# Substitutions in a nanobody against a Methylomonas GGDEF domain-containing protein

The target is a GGDEF domain-containing protein from Methylomonas.

Target sequence: MDIDRFKRINDSYGHIIGDNVIKFVASLMCQFAFPHHHVARYGGEELAIIMPDTTLEEAREICENIRAAMEKSHLRRKANNEVIGIVTISIGIARLQCGENVENFIIRADKALYQAKENGRNRVVC

Starting nanobody, numbered sequentially along the chain: EVQLVESGGGLVQPGGSLRLSCAASGRTSDVYRMGWYRQAPGKGRELVAGILRNKDITGYADSVKGRFTISRDNAKNTLYLQMNSLRPEDTAVYYCAFLASSDDGYFDLPKQYWGQGTLVTVSS

Predicted starting complex, target first:
């Protein structure tokens, strides 16, 4: 997962606000995750969810629910209730294939994420 | 605003079964995900089972997998937890939780709505 237009948020509102947006997205992912799923922050604005024992269709539905929930959210600065607006996320999904090494698995997920951004952001691509 | 009321808790012997229910009222059309959490004495609250509102996609903690079954009836706005083969370590206060859009005025953010909890005691 990647937060859409995150550099604009940092440039417009500063890194403290940007960090709070990341925390909100991570919290949302944790709330949608099932007990056997693992949410991790992966670099600055990159977030990952690992879904053992989950089919591709199940992962797609969970990710679409997260994307839709984020799209419906209106984010505000805590201190003054200033409206930051709607912040969306782009999601790439890959399912581990038989015999696939970790590097190729991650590359396929990242390629799907890149495709989500290229297709206009605010979407899930498998 | 979503209000949640759990029922079905009680005292049961090891190996027994209970069915928990969670009745939801208020604005239930903006619910994304539902779940059952439990909190044993002196421990943190843990998610034991979850289900999406719009699909029958479920997930369970390893400690309850194969013994507990989560289900829902969207027409009745009710969430269920069937608990079979109960063990003393399942003793806890069980909470239902709905992840839904907020109606807090300034913030239109999804949040967890919680019930009051229902006690399940598994003891010989």
């Amino acid at each position: 997962m990647d937060i859409d237009r995150f550099k604009r948020i940092n440039d417009s509102y500063g890194h403290i606000i940007g960090d709070n947006v990341i925390k909100f997205v991570a919290s949302l992912m944790c709330q949608f995750a099932f007990p056997h799923h693992h949410v991790a922050r992966y670099g600055g604005e990159e977030l990952a969810i690992i879904m053992p024992d989950t089919t591709l269709e199940e992962a797609r539905e969970i990710c679409e629910n997260i994307r839709a929930a984020m799209e419906k959210s209106h984010l505000r600065r805590k201190a003054n209730n200033e409206v930051i607006g709607i912040v969306t996320i782009s999601i790439g999904i890959a399912r581990l294939q038989c015999g696939e090494n970790v590097e190729n698995f991650i590359i396929r997920a990242d390629k799907a994420l890149y495709q989500a951004k290229e297709n206009g952001r605010n979407r899930v691509v498998c | 605003e979503v209000q949640l009321v759990e029922s079905g808790g009680g005292l049961v012997q090891p190996g027994g079964s209970l069915r928990l229910s969670c009745a939801a009222s208020g604005r239930t059309s903006d619910v994304y995900r539902m779940g059952w959490y439990r909190q044993a004495p002196g421990k943190g609250r843990e998610l034991v089972a979850g289900i999406l509102r719009n699909k029958d996609i479920t997930g369970y903690a390893d400690s309850v997998k194969g013994r507990f079954t989560i289900s829902r009836d969207n027409a009745k706005n009710t969430l269920y937890l069937q608990m079979n083969s109960l063990r003393p370590e399942d003793t806890a206060v069980y909470y239902c939780a709905f992840l839904a859009s907020s109606d807090d005025g300034y913030f239109d953010l999804p949040k967890q709505y919680w019930g009051q909890g229902t006690l399940v005691t598994v003891s010989s």

Every structure here is computed, and every verdict on binding comes from a prediction about the interface rather than a measurement.

## Gly50Met

Is Gly50Met bad news for binding? Yes, predicted binding suffers relative to the starting design, our first reference. The binder's Gly50, in CDR2, only grazes the target's Phe34, and with methionine there the complex cannot be modelled with confidence. There may be no room for a long side chain, so glycine stays.

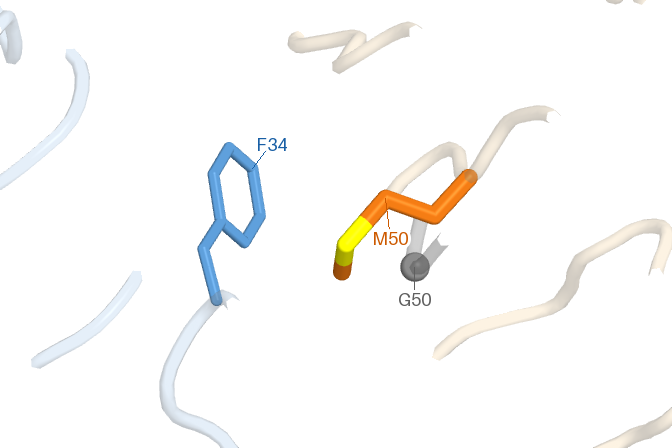
Gly50Met beside the target's Phe34, with the old residue in gray, the new in orange and the target in blue. In every panel, a dashed line is a polar contact in that particular model; some don't hold up in repeat predictions, and the text doesn't count them.

## Phe107Asn

What is Phe107Asn likely to do to binding? It is predicted to enhance it, and this variant becomes the reference. In CDR3, the phenylalanine lies against the target's Arg76, whereas the smaller, polar asparagine just brushes His74. These contacts do not explain the gain.

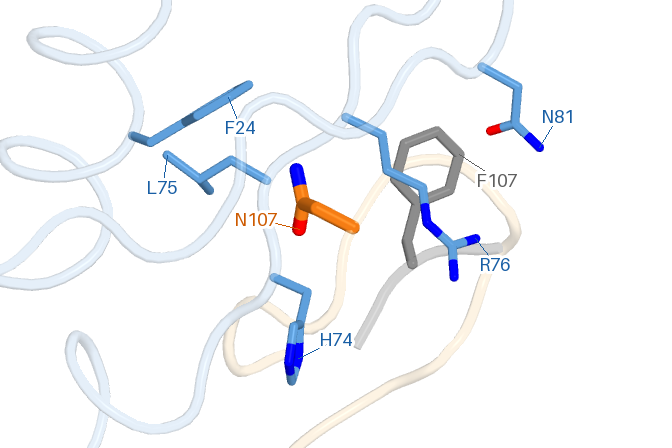
Phe107Asn with the target's Phe24, His74, Leu75, Arg76 and Asn81.

## Tyr32Trp

Will Tyr32Trp let the binder engage the target more strongly? Yes, according to the prediction, and we carry it forward. The CDR1 tyrosine rests on the target's Phe32 and Ala69, and tryptophan keeps both while adding Ala68. Alanines leave a shallow, nonpolar patch on a helix, which the broader ring probably covers better.

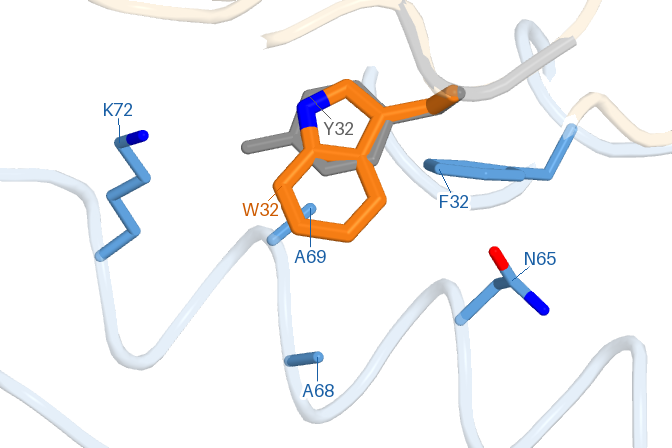
Tyr32Trp with the target's Phe32, Asn65, Ala68, Ala69 and Lys72.

## Trp32Leu

Before we order Trp32Leu, does it hurt binding? Yes, the computed binding weakens, and tryptophan stays. Leucine reaches the target's Phe32 but neither Ala68 nor Ala69. The binder's Asp30 also loses its salt bridge to the target's Lys72, and the binder's Arg33 leaves Phe34. Being hydrophobic is apparently not enough here: the position seems to reward a large, flat surface.

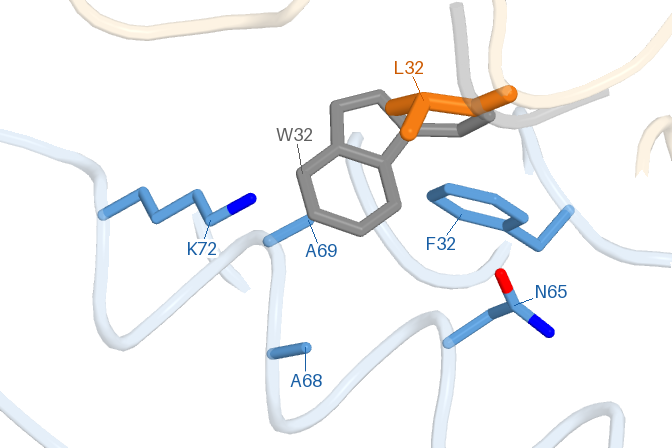
Trp32Leu with the target's Phe32, Asn65, Ala68, Ala69 and Lys72.

## Lys111Asn

Does Lys111Asn spell trouble for binding? No, the prediction is neutral, and the reference stands. This CDR3 lysine only skims the target's Gln31, and asparagine finds no lasting partner. The binder's framework residue Leu47 comes off the target's Phe34 without evident cost. Position 111 seems too peripheral for its charge to matter much.

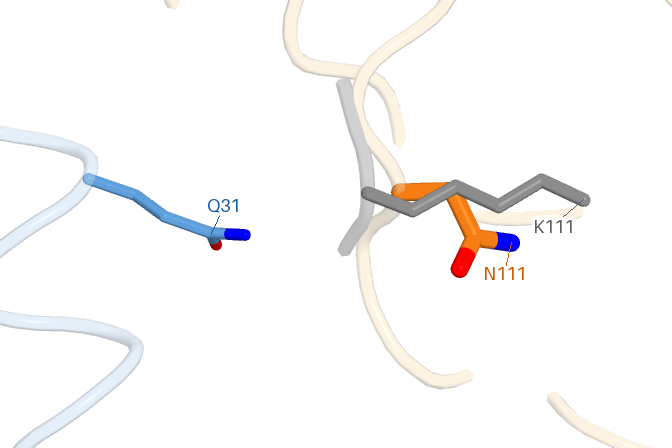
Lys111Asn near the target's Gln31.

## Pro110Leu

What should we expect Pro110Leu to do to binding? Probably nothing, the model says, so proline stays. In CDR3 it sits on the target's Phe24 and Leu28, while leucine keeps Leu28 and trades Phe24 for Phe32 and Ala69. The binder's Tyr106 picks up the target's Arg77, and the binder's Arg33 loses the target's Phe32. It looks like an even exchange of nonpolar packing.

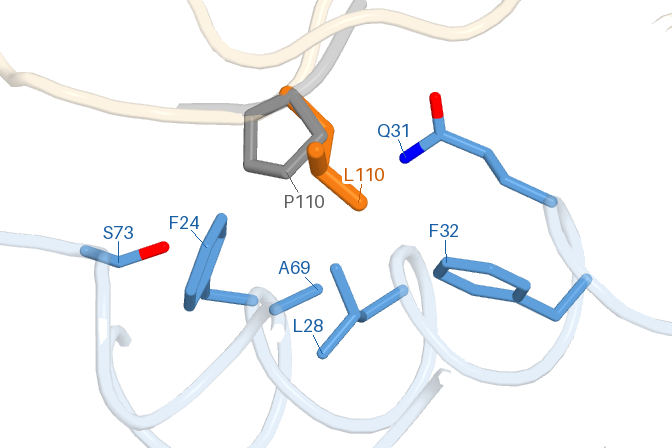
Pro110Leu with the target's Phe24, Leu28, Gln31, Phe32, Ala69 and Ser73.

## Ile57Thr

Will Ile57Thr tighten the binder's hold? No, the predicted hold is about the same, and we keep the reference. The CDR2 isoleucine leans on the target's Glu58, Glu61 and Ile62. Threonine retains Glu58 and Ile62, adds Phe34 and hydrogen-bonds to Glu61, while the backbone of the binder's Pro110 bonds to the target's Gln31. A new hydrogen bond need not bring a net gain, perhaps because both partners must give up water to form it.

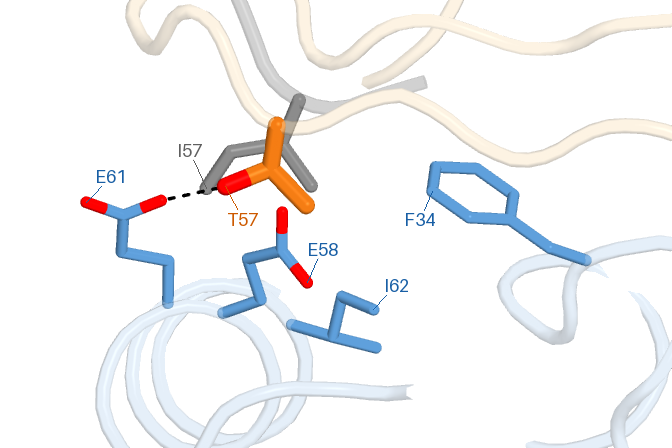
Ile57Thr with the target's Phe34, Glu58, Glu61 and Ile62.

## Asp108Glu

Suppose Asp108Glu is up for synthesis: does it harm binding? No, it is predicted to help greatly, and this variant is the new reference. The CDR3 aspartate hardly meets the target's Ser73 and His74. With glutamate, the backbones of binder residues 107 and 108 both hydrogen-bond to the backbone of Ser73. The backbone of the binder's Gly105 bonds to His74, and its Ser101 settles against the target's Lys72.

The binder's Arg33 and Leu47 lose the target's Phe32 and Phe34, respectively. Since the charge is unchanged and the new bonds use the main chain, the longer side chain probably acts indirectly, letting CDR3 lie closer along the target.

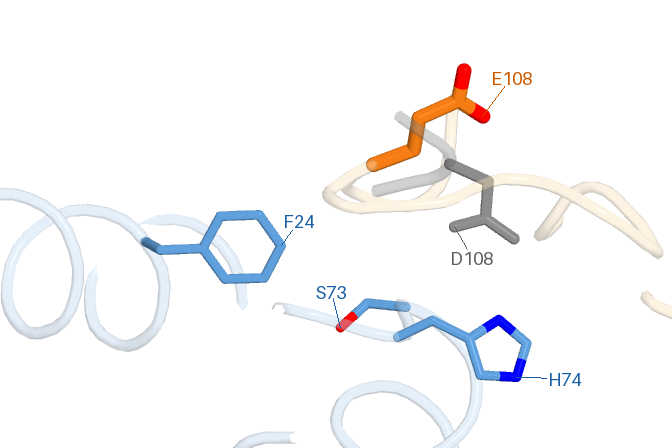
Asp108Glu with the target's Phe24, Ser73 and His74.

## Tyr106Leu

Is Tyr106Leu bad for binding? Yes, predicted binding falls sharply, and tyrosine stays. Its ring, in CDR3, lies against the target's His74 and Arg76, which leucine scarcely reaches. Binder residues 107 and 108 lose their backbone bonds to Ser73, and Asn107 loses its bond to the backbone of the target's Arg76. An aromatic ring suits the flat faces of histidine and arginine, and it may brace the neighboring loop.

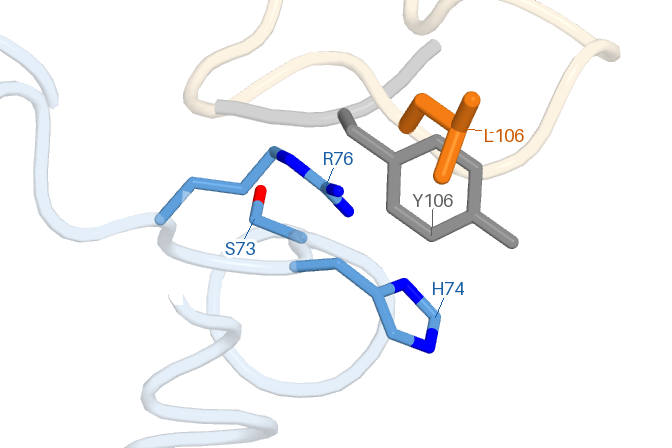
Tyr106Leu with the target's Ser73, His74 and Arg76.

## Gly105Ser

How is Gly105Ser likely to affect binding? It is expected to diminish it, so we keep glycine. The backbone of this CDR3 residue hydrogen-bonds to the target's His74, whereas serine makes only glancing contact with Ser73 and His74. The binder's Asn107 and Glu108 lose backbone bonds to His74 and Ser73, respectively, and its Pro110 lifts off Gln31. Glycine allows backbone angles that other residues resist, and the loop may need them.

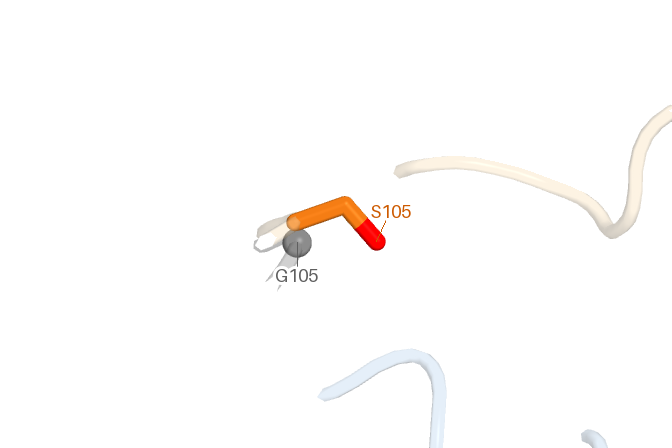
Gly105Ser, with no target residue close enough to be drawn.

## Glu108Ser

Will Glu108Ser make the binder engage more strongly? No, far less strongly in the prediction, and glutamate stays. Glutamate's backbone pairs with that of the target's Ser73. Serine looks well connected, touching and hydrogen-bonding to both Ser73 and His74. Yet the binder's Asn107 loses its backbone bond to Ser73, its Tyr106 leaves His74, and its Gly105 switches from His74 to Arg76. Like aspartate, serine may be too short to support the loop arrangement seen with glutamate.

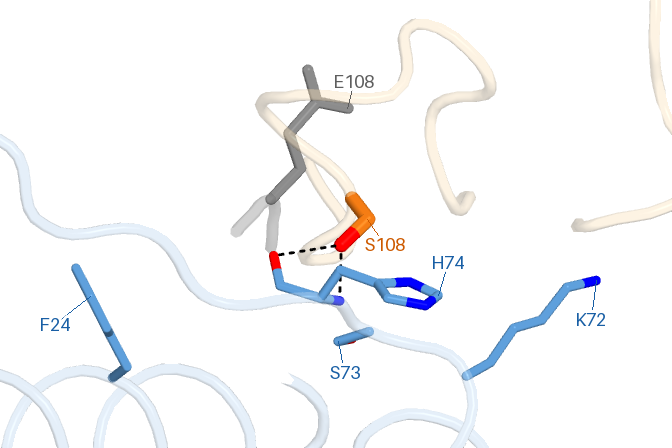
Glu108Ser with the target's Phe24, Lys72, Ser73 and His74.

## Ile57Val

If we order Ile57Val, do we give up any binding? No, it is computed to be essentially neutral, and the reference is unchanged. Valine is a carbon smaller than isoleucine but meets the same target residues, Glu58, Glu61 and Ile62. Together with threonine, it suggests that any of these beta-branched side chains fills this spot adequately.

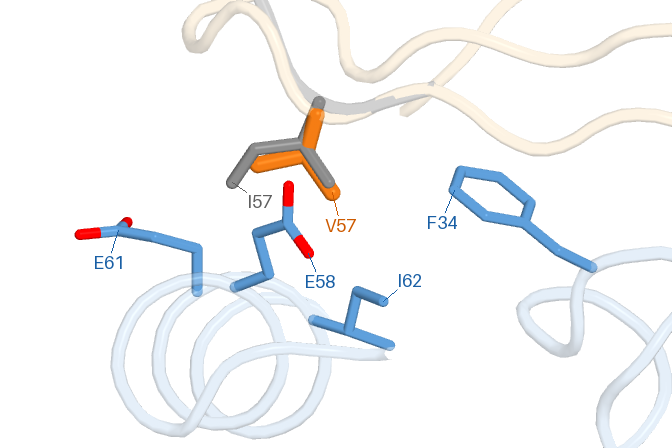
Ile57Val with the target's Phe34, Glu58, Glu61 and Ile62.

## Gly59Ser

Is Gly59Ser unwelcome news for binding? Yes, predicted binding suffers badly, so glycine remains. This CDR2 glycine lightly touches the target's Phe34, Pro35 and His36. Serine presses on Phe34, while the binder's Leu52, Ile57 and Ala61 lose the target's Phe34, Ile62 and Pro35, respectively.

There are gains elsewhere, but they do not compensate: the binder's Arg33 and Gly105 bond to the target's backbone at Phe32 and His74, and its Asn107 rests on Arg76. Even a small side chain seems to wedge this face of the binder away.

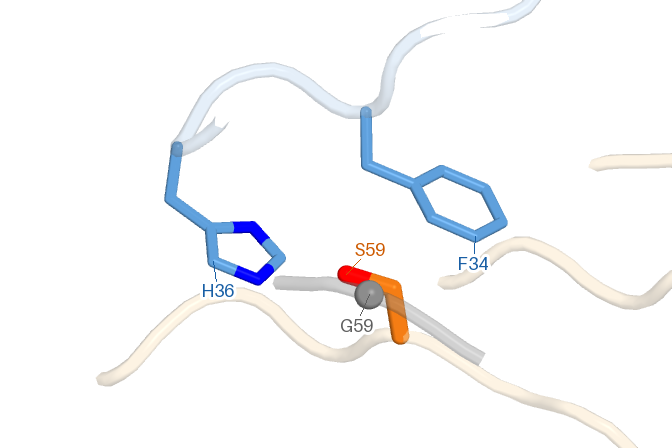
Gly59Ser with the target's Phe34 and His36.

## Asn107Glu

What is the likely effect of Asn107Glu on binding? A steep predicted drop, so asparagine stays. In the current reference, it pairs backbone to backbone with the target's Ser73 and His74, lies against Leu75 and hydrogen-bonds to the backbone of Arg76. Glutamate keeps only the His74 bond.

The binder's Glu108 gains contact with Arg76 but loses its Ser73 bond, while its Gly105 and Leu109 let go of His74 and Ser27. Asparagine's compact amide, which can both donate and accept hydrogen bonds, probably fits this stretch better than either glutamate or the original phenylalanine.

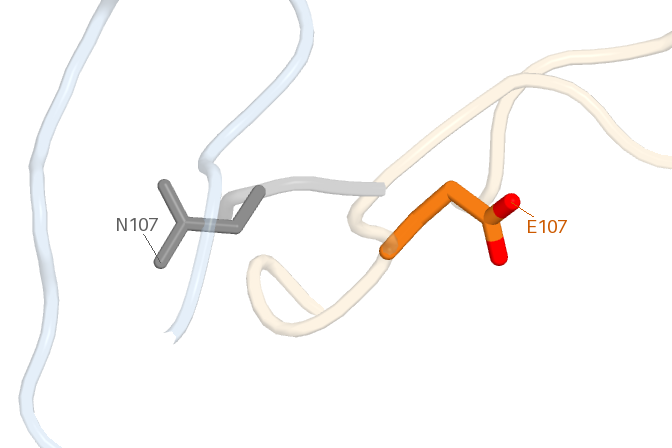
Asn107Glu, with the old binder laid onto the new pose and no target residue close enough to be drawn.

## Lys55His

Can Lys55His give the binder a stronger grip? No, the modelled grip is much weaker, and we keep lysine. Both side chains, in CDR2, lie against the target's Glu61, and histidine even adds a hydrogen bond to it. However, the binder's Ala61 loses the target's Pro35, and its Gly105 and Asn107 lose bonds to His74 and Ser73. Lysine's positive charge may suit the acidic surroundings better, though the local contacts do not explain so large a loss.

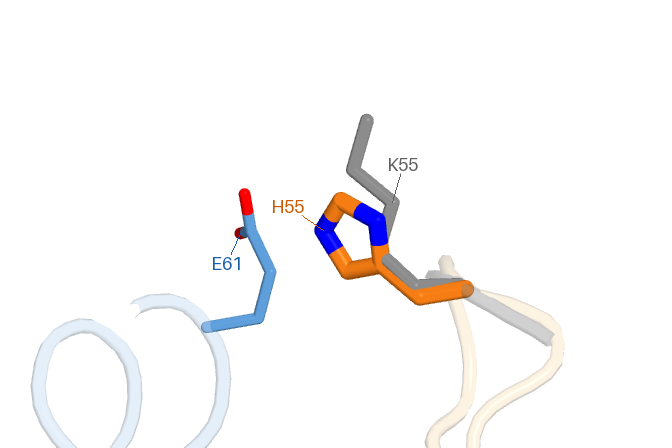
Lys55His beside the target's Glu61.

## Arg33Val

Before committing to Arg33Val, should we fear for binding? No, the prediction is about level, and the reference stands. The CDR1 arginine hydrogen-bonds to the backbone of the target's Gln31 and rests on Phe34, while valine touches the target's Phe32 instead. The binder's Leu47 regains Phe34, and its Asn54 bonds to the target's Asn65. These gains plausibly offset what arginine provided.

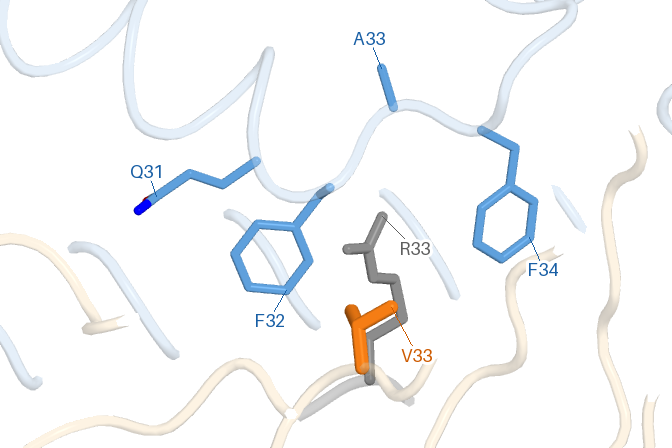
Arg33Val with the target's Gln31, Phe32, Ala33 and Phe34.

## Leu99Ser

Does Leu99Ser bode ill for binding? Yes, predicted binding drops steeply, and leucine stays. This CDR3 leucine nestles against the target's Gln31 and Phe32, and with serine no reliable placement of the binder emerges. A small polar residue probably leaves a gap where the interface needs nonpolar bulk.

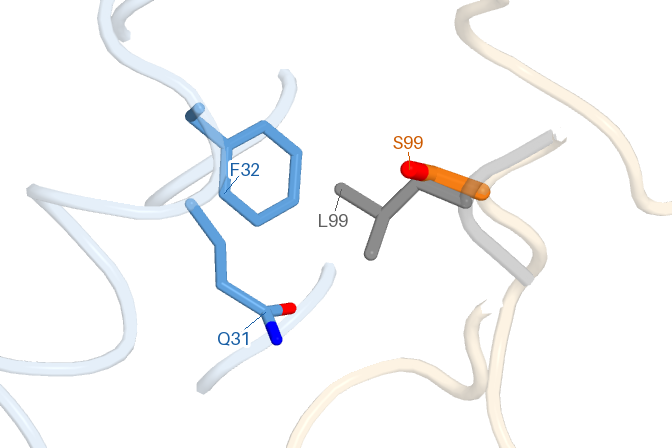
Leu99Ser with the target's Gln31 and Phe32.

## Asn54Ser

What might Asn54Ser do to binding? Likely nothing, by the prediction, so we do not adopt it. The CDR2 asparagine just grazes the target's Asn65, while serine hydrogen-bonds to both Glu61 and Asn65. As with threonine at position 57, these bonds may merely replace bonds to water.

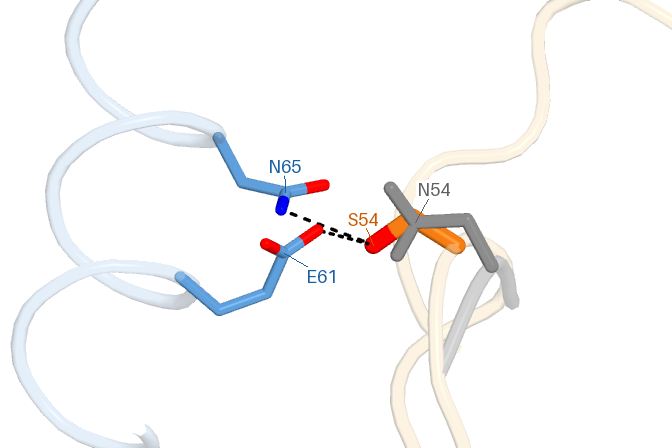
Asn54Ser with the target's Glu61 and Asn65.

## The resulting design

The best design carries Tyr32Trp, Phe107Asn and Asp108Glu. Its interface is modelled with confidence, and it is predicted to bind far better than the starting nanobody.

Final sequence: EVQLVESGGGLVQPGGSLRLSCAASGRTSDVWRMGWYRQAPGKGRELVAGILRNKDITGYADSVKGRFTISRDNAKNTLYLQMNSLRPEDTAVYYCAFLASSDDGYNELPKQYWGQGTLVTVSS

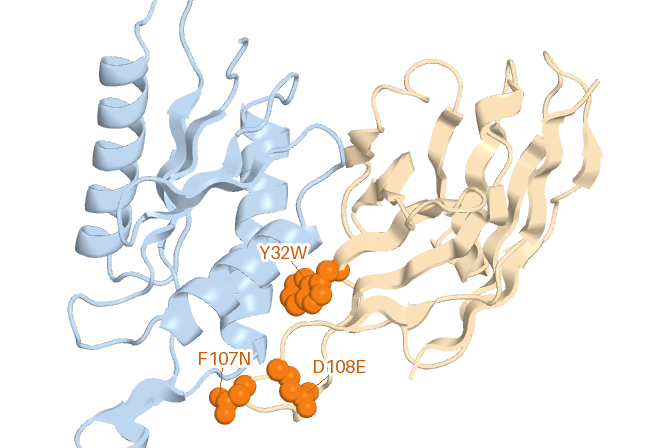
The whole final complex, with the target in pale blue, the binder in pale orange and the side chains that differ from the start as orange spheres.

## What this target wants from a binder

The predictions favor a CDR3 that runs along the target's Ser73 to Arg76, held largely by backbone hydrogen bonds. That arrangement does best with glycine at binder position 105, an aromatic tyrosine at 106, asparagine at 107 and glutamate at 108.

They also favor nonpolar cover around the target's Phe32, from leucine at binder position 99 and a broad tryptophan at 32 that extends over the target's Ala68 and Ala69. In CDR2, they prefer lysine at 55, facing the target's Glu61, and glycine at 50 and 59, near its Phe34. Binder positions 33, 54, 57, 110 and 111 tolerate the alternatives tried.

For predicted binding, avoid adding side chains at those glycines, shrinking the binder's Trp32, Leu99 or Tyr106, or accepting a new local hydrogen bond at the expense of the backbone pairing in CDR3.